# Designing an antibody Fv against ribosomal protein uS11m

The binder covers a strand and adjoining loop of Marchantia polymorpha small ribosomal subunit protein uS11m, along with a nearby helix and a patch near the N-terminus. No binder here has been made or tested; all structures and binding effects are predictions.

Target: MQKKHGITNMQKKHCITYIQSTFGNTIITLTDYNGNTKTWSSSGSVGFKGSRRSTNYAAQATAENAARVAIQLGFKFVEVRIKGLGYGKESSLRGLKLGGLIITKIRDVTPTPHNGCRPPKKRRV

Starting design: VH: QVQLVQSGAEVKKPGSSVKVSCKASGYTFTSYSISWVRQAPGQGLEYLGYIVPKYDLTNYNDKFKGRVTITADKSTSTAYMELSSLRSEDTAVYYCARSPLEYIFSAMDVWGQGTMVTVSS VL: DVVMTQSPLSLPVTLGQPASISCRSSQSLLDSDGNTYLYWFQQRPGQSPRRLIYKASNRSSGVPDRFSGSGSGTDFTLKISRVEAEDVGVYYCMQGLYAPATFGQGTKLEIK

Predicted structure:
């Protein structure tokens, strides 16, 4: 029997958070189960300026802000996908917990760099 | 070879606390989580919580919230579970189990040998 | 919490015969990544649990091929094609998608 389109009550409590860490900034994007963006936050958007945007404290505050919004939207569980080579990844995870989300998975989704002298290797399935 | 070796059996009085250790070897300790699971005599398995040592990140089953504390020492590759305000129904074998970070509390691919905790007057 | 329900709870089997254990979850265990977060564990008498099956159908390293897992969504089955004496023990299903992880009641497999 095929389920009706839509998401279950439990799936509605599940979000995915992308932590994009650059050396100058931390950007937190939060999506629902289906990948639809619900909110985002950056170290700049929570009031940090200049070099302070790259601090571990700024990363934690950014993540905490995103998580508190997520709680207000009814989310409970978060899968974390970490992108980039910047600082603040660990502090961002702590911020998500402080904001009230239960972390269920941690994945590094940093893309493999393209080699400009060679085409990308063919992926195997 | 990958191992989780737990501390020995304990006998405790009601109202006291117990701290069980879980020493990891044969793998990179910070690449995995440690979960704690218990089994009362003749009963099934019950999840207590996890720690991700890399990030000092914990989560506890609400059933045990306020009584369970899970910690880790990265320098000794050892996780600890402390259960406070012990009751007779806390008599159980306590297990640690590891999971890759992609599956923080679910893979449980390697288990410790178990630690019997007996709570009696 | 997600409720996991096993049947049967007691399973006497003749050596060499097949065995089948059912597990039902109160929620779908299919995640957005396409994986199904259902696990099977074996606990032999006096031993700690050992993982047999991960993500519904994948055998763990060192698990004999007479063990197989199947199912999707909420209904899952562990099959042993030919029961051997060393298969005696208690079998647990577990869901690992929603915190806290939750286990079925266990199925005690015994030789008749």
């Amino acid at each position: 029997m095929q389920k009706k389109h839509g998401i279950t009550n439990m799936q509605k409590k599940h979000c995915i958070t992308y932590i994009q860490s650059t050396f100058g900034n931390t950007i937190i994007t939060l999506t629902d189960y289906n990948g639809n963006t619900k909110t985002w936050s950056s170290s700049g958007s929570v009031g940090f300026k200049g070099s302070r945007r790259s601090t571990n404290y700024a990363a934690q505050a950014t993540a905490e802000n995103a998580a508190r919004v997520a709680i207000q939207l009814g989310f409970k569980f978060v899968e974390v996908r970490i992108k980039g080579l910047g600082y603040g990844k660990e502090s961002s995870l702590r911020g998500l917990k402080l904001g009230g989300l239960i972390i269920t998975k941690i994945r590094d989704v940093t893309p493999t760099p393209h080699n400009g002298c060679r085409p990308p290797k063919k992926r195997r399935v | 070879q990958v191992q989780l070796v737990q501390s020995g059996a304990e006998v405790k009085k009601p109202g006291s606390s117990v701290k069980v250790s879980c020493k990891a070897s044969g793998y990179t300790f910070t690449s995995y989580s440690i979960s704690w699971v218990r089994q009362a005599p003749g009963q099934g398995l019950e999840y207590l919580g996890y720690i991700v040592p890399k990030y000092d990140l914990t989560n506890y089953n609400d059933k045990f919230k306020g009584r369970v504390t899970i910690t880790a020492d990265k320098s000794t590759s050892t996780a600890y579970m402390e259960l406070s305000s012990l009751r007779s129904e806390d008599t159980a074998v306590y297990y640690c189990a590891r999971s890759p970070l992609e599956y923080i509390f679910s893979a449980m691919d390697v288990w410790g040998q178990g630690t019997m905790v007996t709570v009696s007057s | 919490d997600v409720v996991m329900t096993q049947s049967p709870l007691s399973l006497p089997v003749t050596l060499g015969q097949p065995a089948s254990i059912s597990c039902r979850s109160s929620q779908s265990l299919l995640d957005s990544d396409g994986n199904t977060y259902l696990y099977w564990f074996q606990q032999r008498p006096g031993q700690s649990p050992r993982r047999l099956i991960y993500k519904a159908s994948n055998r763990s390293s060192g698990v004999p091929d007479r063990f197989s897992g199947s199912g999707s969504g909420t209904d899952f089955t562990l099959k042993i094609s030919r029961v051997e004496a060393e298969d005696v023990g208690v079998y647990y299903c577990m869901q690992g998608l929603y915190a806290p992880a939750t286990f079925g009641q266990g199925t005690k497999l015994e030789i008749k």

Numbering runs sequentially along each chain. Binder residues are marked VH or VL; unmarked residues are the target's. Each variant is compared with the parent sequence, the best design so far, and its mutations carry forward only where stated.

## VH I to D at position 104; VL L to E at 30, A to T at 99

Q: How do three polar replacements across CDR-H3, L1 and L3 fare?

A: The predicted loss is large. VH I104 lies against target residues I103 through I106, whereas aspartate keeps only K105, and VH L101 loses its backbone hydrogen bond to I106. VL residue 30 switches its backbone bond from Y33 to Q11, and VL T99 meets I102. Disrupted strand contact probably outweighs the additions.

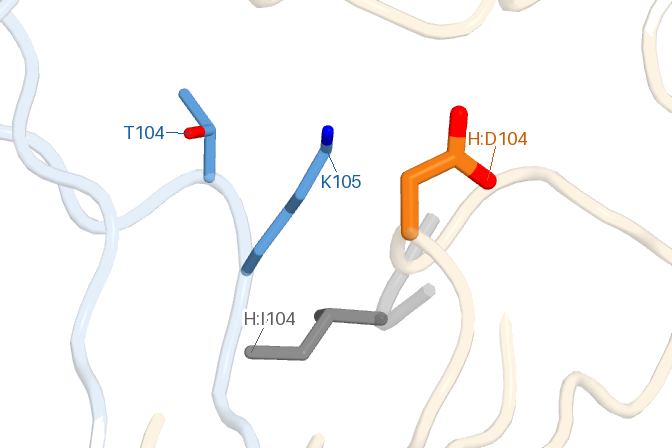
VH I to D at position 104 beside T104 and K105, with the old side chain gray, the new orange and the target blue. Only one of the repeated predictions is pictured each time, with dashes for its possible hydrogen bonds; the text counts only contacts that most of the models share.

## VH Y to M at position 50, E to W at 102; VL Y to F at 98

Q: What does redistributing aromatics across CDR-H2, H3 and L3 do?

A: Predicted affinity decreases sharply. In the parent sequence, VH Y50 hydrogen-bonds to the I103 backbone, VH E102 grazes the strand, and VL Y98 rests on M10 and F77. The variant has no reliable modelled placement, leaving the cause unclear.

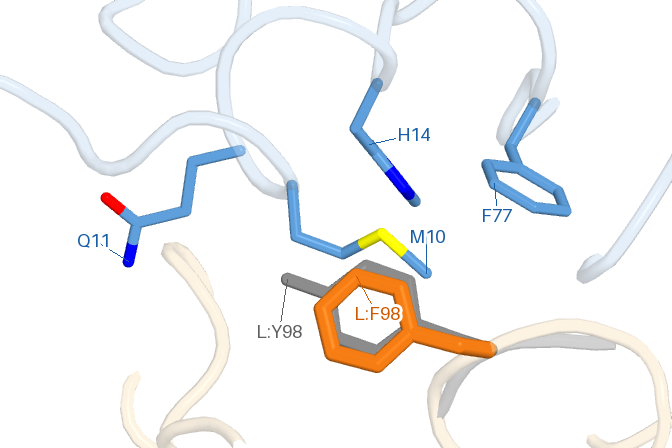
VL Y to F at position 98, overlaid on the parent pose near M10 and F77.

## VH I to H at position 104; VL L to Q at 30, G to S at 96

Q: How do neutral polar residues suit CDR-H3, L1 and L3?

A: They bring a predicted loss. VH H104 bonds to the T104 backbone but gives up isoleucine's contacts with I103 and I106, suggesting that nonpolar coverage matters. VL Q30 loses the backbone bond to Y33, and VL residue 96 still makes no lasting contact.

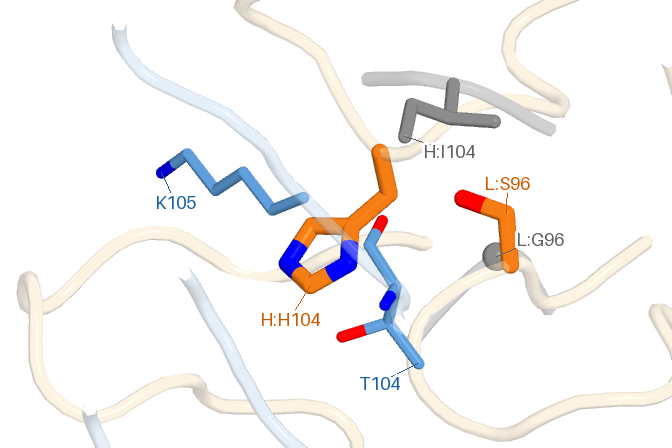
VH I to H at position 104 and VL G to S at 96, with T104 and K105.

## VH E to D at position 102; VL D to H at 31, S to E at 32

Q: What follows from shortening a CDR-H3 acid and moving one in CDR-L1?

A: Predicted affinity increases, and this becomes the parent sequence. VL residue 31 trades a K105 salt bridge for packing against H14 and Y33, and sheds a possibly repulsive charge near E79. VL E32 reaches K12 but loses a backbone bond to Y33, while VH D102 stays peripheral. The pose also shifts, so no single mutation earns the credit.

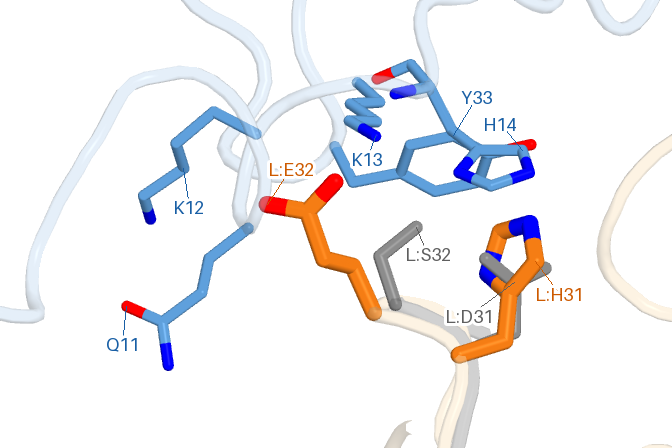
VL D to H at position 31 and S to E at 32, near K12, H14 and Y33.

## VH D to Q at position 102, I to Q at 104

Q: How does CDR-H3 respond to two glutamines?

A: A large predicted loss follows. Neither glutamine holds a steady contact. VH D102 has little to lose, so the likelier cause is replacing VH I104, which covers the strand and pairs with the T104 backbone.

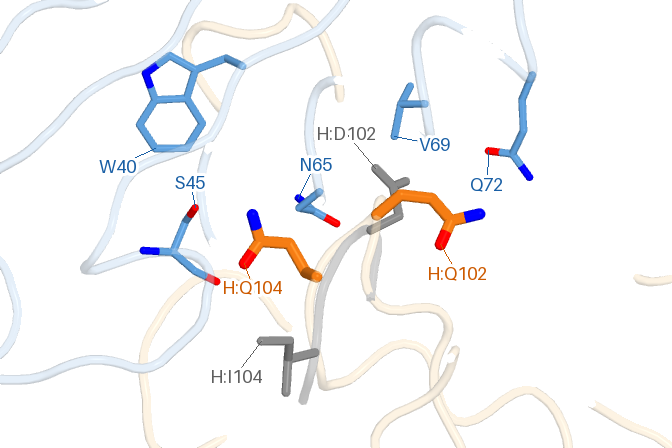
VH D to Q at position 102 and I to Q at 104, with W40, N65 and V69.

## VH Y to D at position 103; VL H to D at 31, E to G at 32

Q: What do smaller residues in CDR-H3 and L1 do?

A: Predicted affinity is about unchanged. VL D31 recovers the K105 salt bridge in place of histidine's packing, while VL G32 and VH D103 only skim the target. VL Y37 settles against K105 as VH residue 103 leaves it, so the exchanges may cancel.

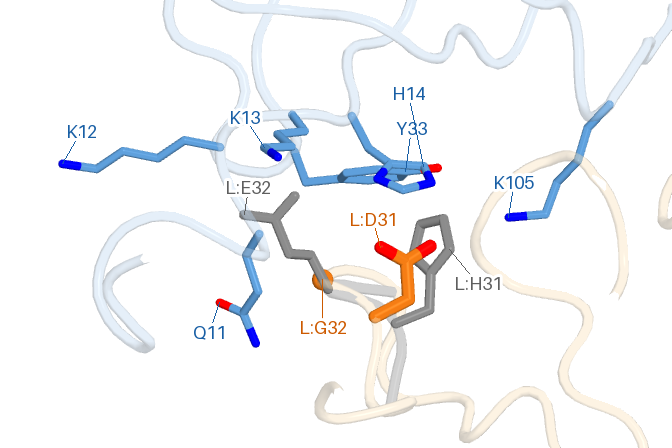
VL H to D at position 31 and E to G at 32, near H14, Y33 and K105.

## VH L to T at position 57; VL D to F at 33

Q: What if CDR-H2 turns more polar and CDR-L1 more aromatic?

A: Predicted affinity decreases steeply, and no dependable pose emerges. VH L57 normally lies against K97 and I103, while VL D33 touches Y33 and pairs with the charge of K105. Losing either role could be responsible.

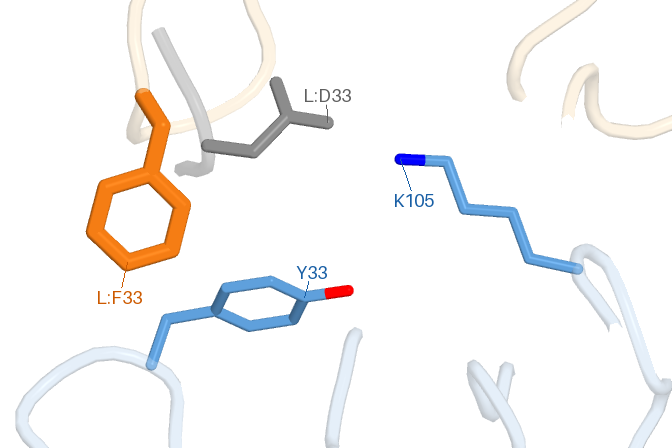
VL D to F at position 33, overlaid on the parent pose near Y33 and K105.

## VH Y to V at position 50, L to D at 57

Q: How do valine and aspartate fare in CDR-H2?

A: The result is a large predicted loss, with an uncertain placement. Both replaced residues engage I103, VH Y50 by hydrogen bond and VH L57 by packing. Valine lacks a hydroxyl and aspartate suits nonpolar surfaces poorly, so both interactions plausibly disappear.

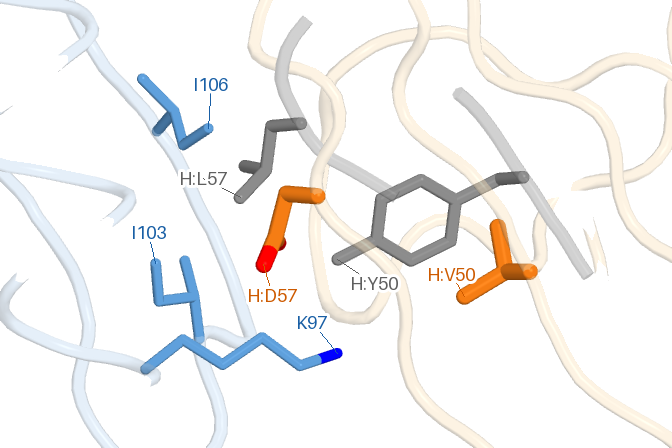
VH Y to V at position 50 and L to D at 57, with K97 and I103.

## VH Y to E at position 55, L to E at 101; VL A to I at 99

Q: What comes of acids in CDR-H2 and H3, plus bulk in L3?

A: Predicted affinity decreases greatly. In the parent sequence, VH Y55 covers E90, L93 and I106, VH L101 pairs with the I106 backbone, and VL A99 touches I102. Glutamate near E90 may be repelled, but no trustworthy pose is available to confirm it.

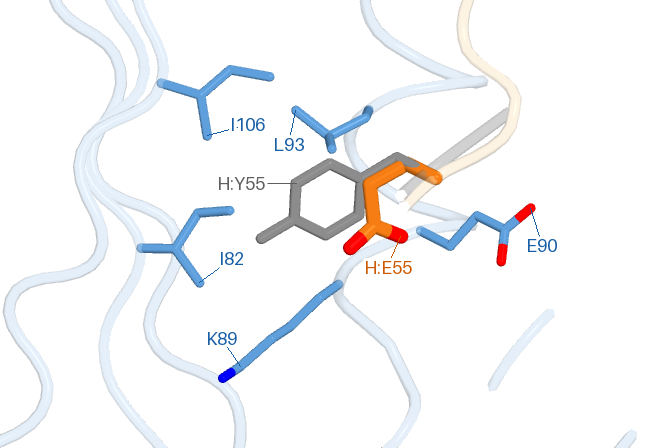
VH Y to E at position 55, overlaid on the parent pose near E90, L93 and I106.

## VH D to E at position 102, Y to N at 103

Q: What happens when one CDR-H3 residue lengthens and its neighbor shrinks?

A: A predicted gain makes this the parent sequence. Packing against K105 passes from VH Y103 to VH E102, while VH N103 just brushes T104. A longer acid may suit the lysine, though this modest exchange does not fully explain the result.

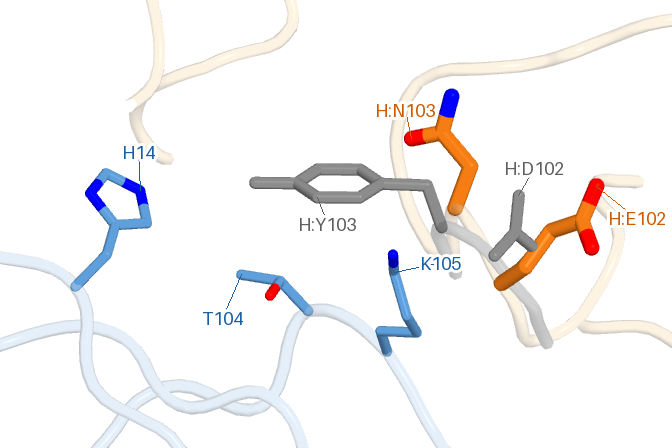
VH D to E at position 102 and Y to N at 103, beside T104 and K105.

## VH Y to L at position 50, L to Y at 57

Q: What if tyrosine and leucine swap places in CDR-H2?

A: Predicted affinity stays roughly level. VH L50 loses contact, but VH Y57 takes over the hydrogen bond to the I103 backbone while still covering K97 and I103. Either position can apparently supply that bond.

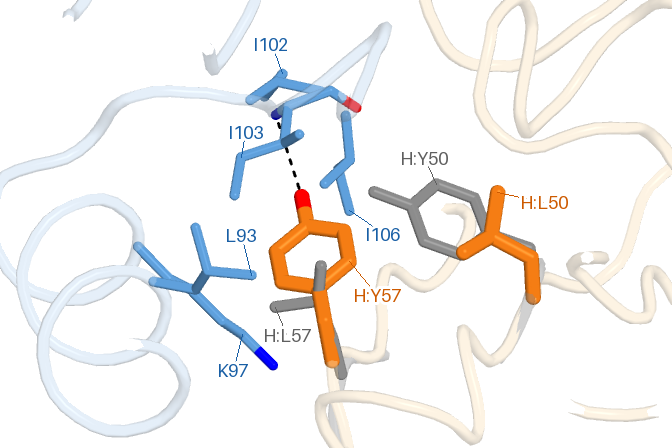
VH Y to L at position 50 and L to Y at 57, near K97 and I103.

## VH N to D at position 59; VL L to K at 97

Q: What do new charges in CDR-H2 and L3 do?

A: There is little predicted change. VH D59 sits more firmly against I102, and VL K97 keeps leucine's packing and backbone bond with H14. New hydrogen bonds from VL E32 to K13 and H14 bring no evident net benefit.

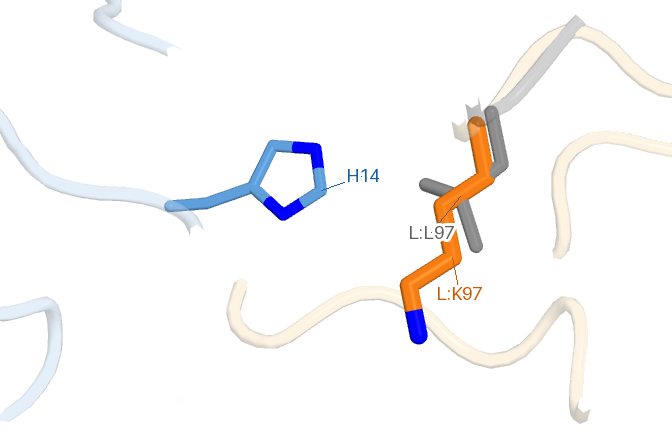
VL L to K at position 97 beside H14.

## VH T to Y at position 58, I to N at 104

Q: How do a ring in CDR-H2 and an amide in H3 fare?

A: They produce a large predicted loss. VH Y58 keeps the backbone bond to K97 but loses threonine's side-chain bond. The pose shifts, and VH N104 retains only K105, again suggesting that this position needs a nonpolar side chain.

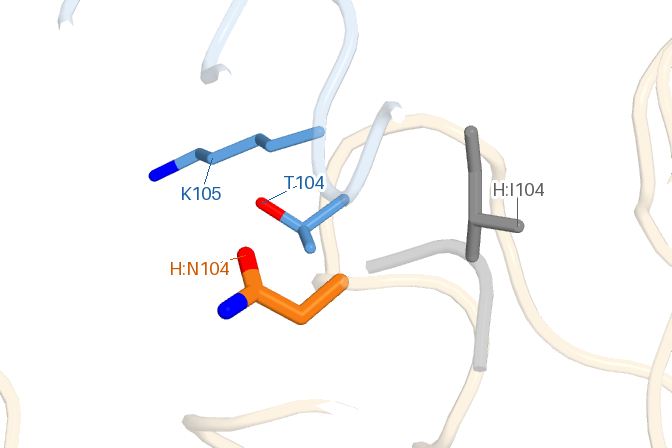
VH I to N at position 104 beside T104 and K105.

## VH N to Y at position 103, F to L at 105

Q: What if CDR-H3 adds one ring and drops another?

A: Predicted affinity decreases. VH Y103 still only grazes T104, and VH L105 touches it as phenylalanine does. The cost may be indirect, since VH E102 lets go of K105 and VH I104 of I103.

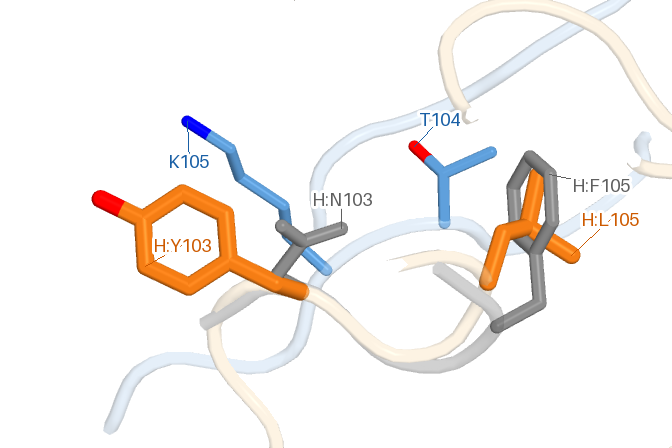
VH N to Y at position 103 and F to L at 105, near T104 and K105.

## VH Y to R at position 55, L to G at 57, N to S at 103

Q: What follows from arginine and glycine in CDR-H2, with serine in H3?

A: The predicted loss is large, and the binder cannot be placed with confidence. VH N103 makes scant contact, so the likelier cause is removing VH Y55 and VH L57 from the surface formed by L93, K97, I103 and I106.

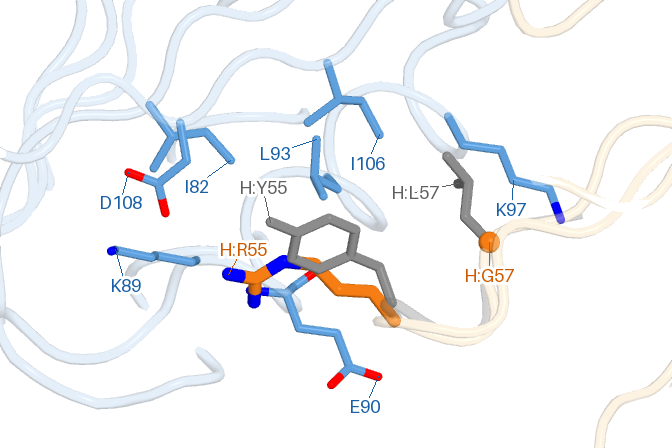
VH Y to R at position 55 and L to G at 57, overlaid on the parent pose near E90, L93 and K97.

## VH N to P at position 59; VL H to Y at 31

Q: How do proline in CDR-H2 and tyrosine in L1 fare?

A: Predicted affinity decreases by a wide margin. VH N59 lightly touches I102, and VL H31 rests on H14 and Y33. Proline might distort the backbone or tyrosine crowd its site, but the modelled pose is too uncertain to tell.

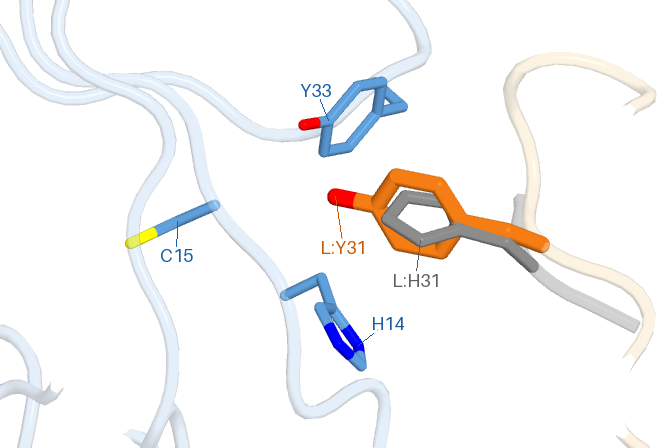
VL H to Y at position 31, overlaid on the parent pose near H14 and Y33.

## VH A to S at position 107; VL E to S at 32, A to P at 101

Q: What do serines in CDR-H3 and L1, with proline in L3, bring?

A: They bring a predicted gain, and all three are kept. VL S32 leaves K12 for M10, stays on Y33 and hydrogen-bonds to Q11. The other two positions make no steady contact before or after, but may shape their loops. VH N103 and the VH E102 backbone gain bonds to K105, although some packing on K105, H14 and Y33 is lost.

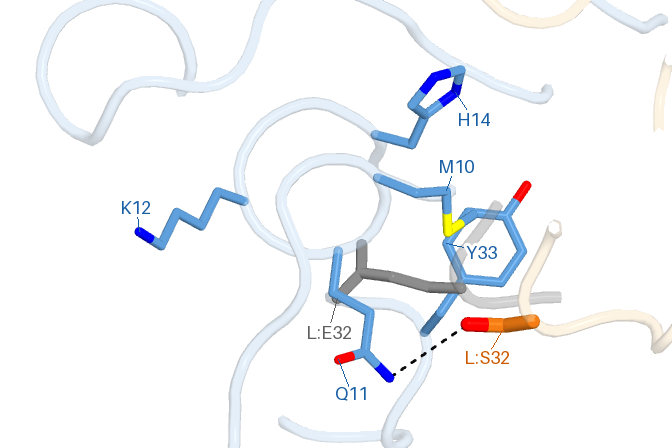
VL E to S at position 32 near M10, Q11 and Y33.

## What this target wants from a binder

That last variant is the best overall, with a large predicted gain over the start. Its net mutations are VH Y to N at position 103 and A to S at 107, and VL D to H at 31 and A to P at 101.

Final design: VH: QVQLVQSGAEVKKPGSSVKVSCKASGYTFTSYSISWVRQAPGQGLEYLGYIVPKYDLTNYNDKFKGRVTITADKSTSTAYMELSSLRSEDTAVYYCARSPLENIFSSMDVWGQGTMVTVSS VL: DVVMTQSPLSLPVTLGQPASISCRSSQSLLHSDGNTYLYWFQQRPGQSPRRLIYKASNRSSGVPDRFSGSGSGTDFTLKISRVEAEDVGVYYCMQGLYAPPTFGQGTKLEIK

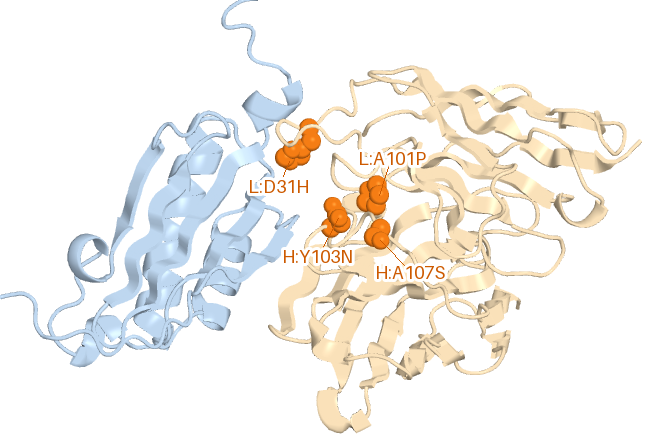
The final complex, with the target pale blue, the binder pale orange and side chains that differ from the start as orange spheres.

Every variant combines mutations, so preferences at single positions are inferences. The predictions favor nonpolar coverage of target I103 through I106 by VH I104, supported by VH F105 and backbone pairing from VH L101. In CDR-H2 they favor aromatic VH Y55, leucine or tyrosine at VH 57, a tyrosine at VH 50 or 57 to bond with the I103 backbone, and VH T58 bonding to K97.

Around this core, the predictions favor polar partners for K105, such as VH N103 and VL Y37, with VL H31, VL S32 and VL Y98 covering the patch around M10, Y33 and F77. They argue against polar residues at VH 104, charges at VH 55 and small or acidic residues at VH 57, all of which appear only in variants with predicted losses.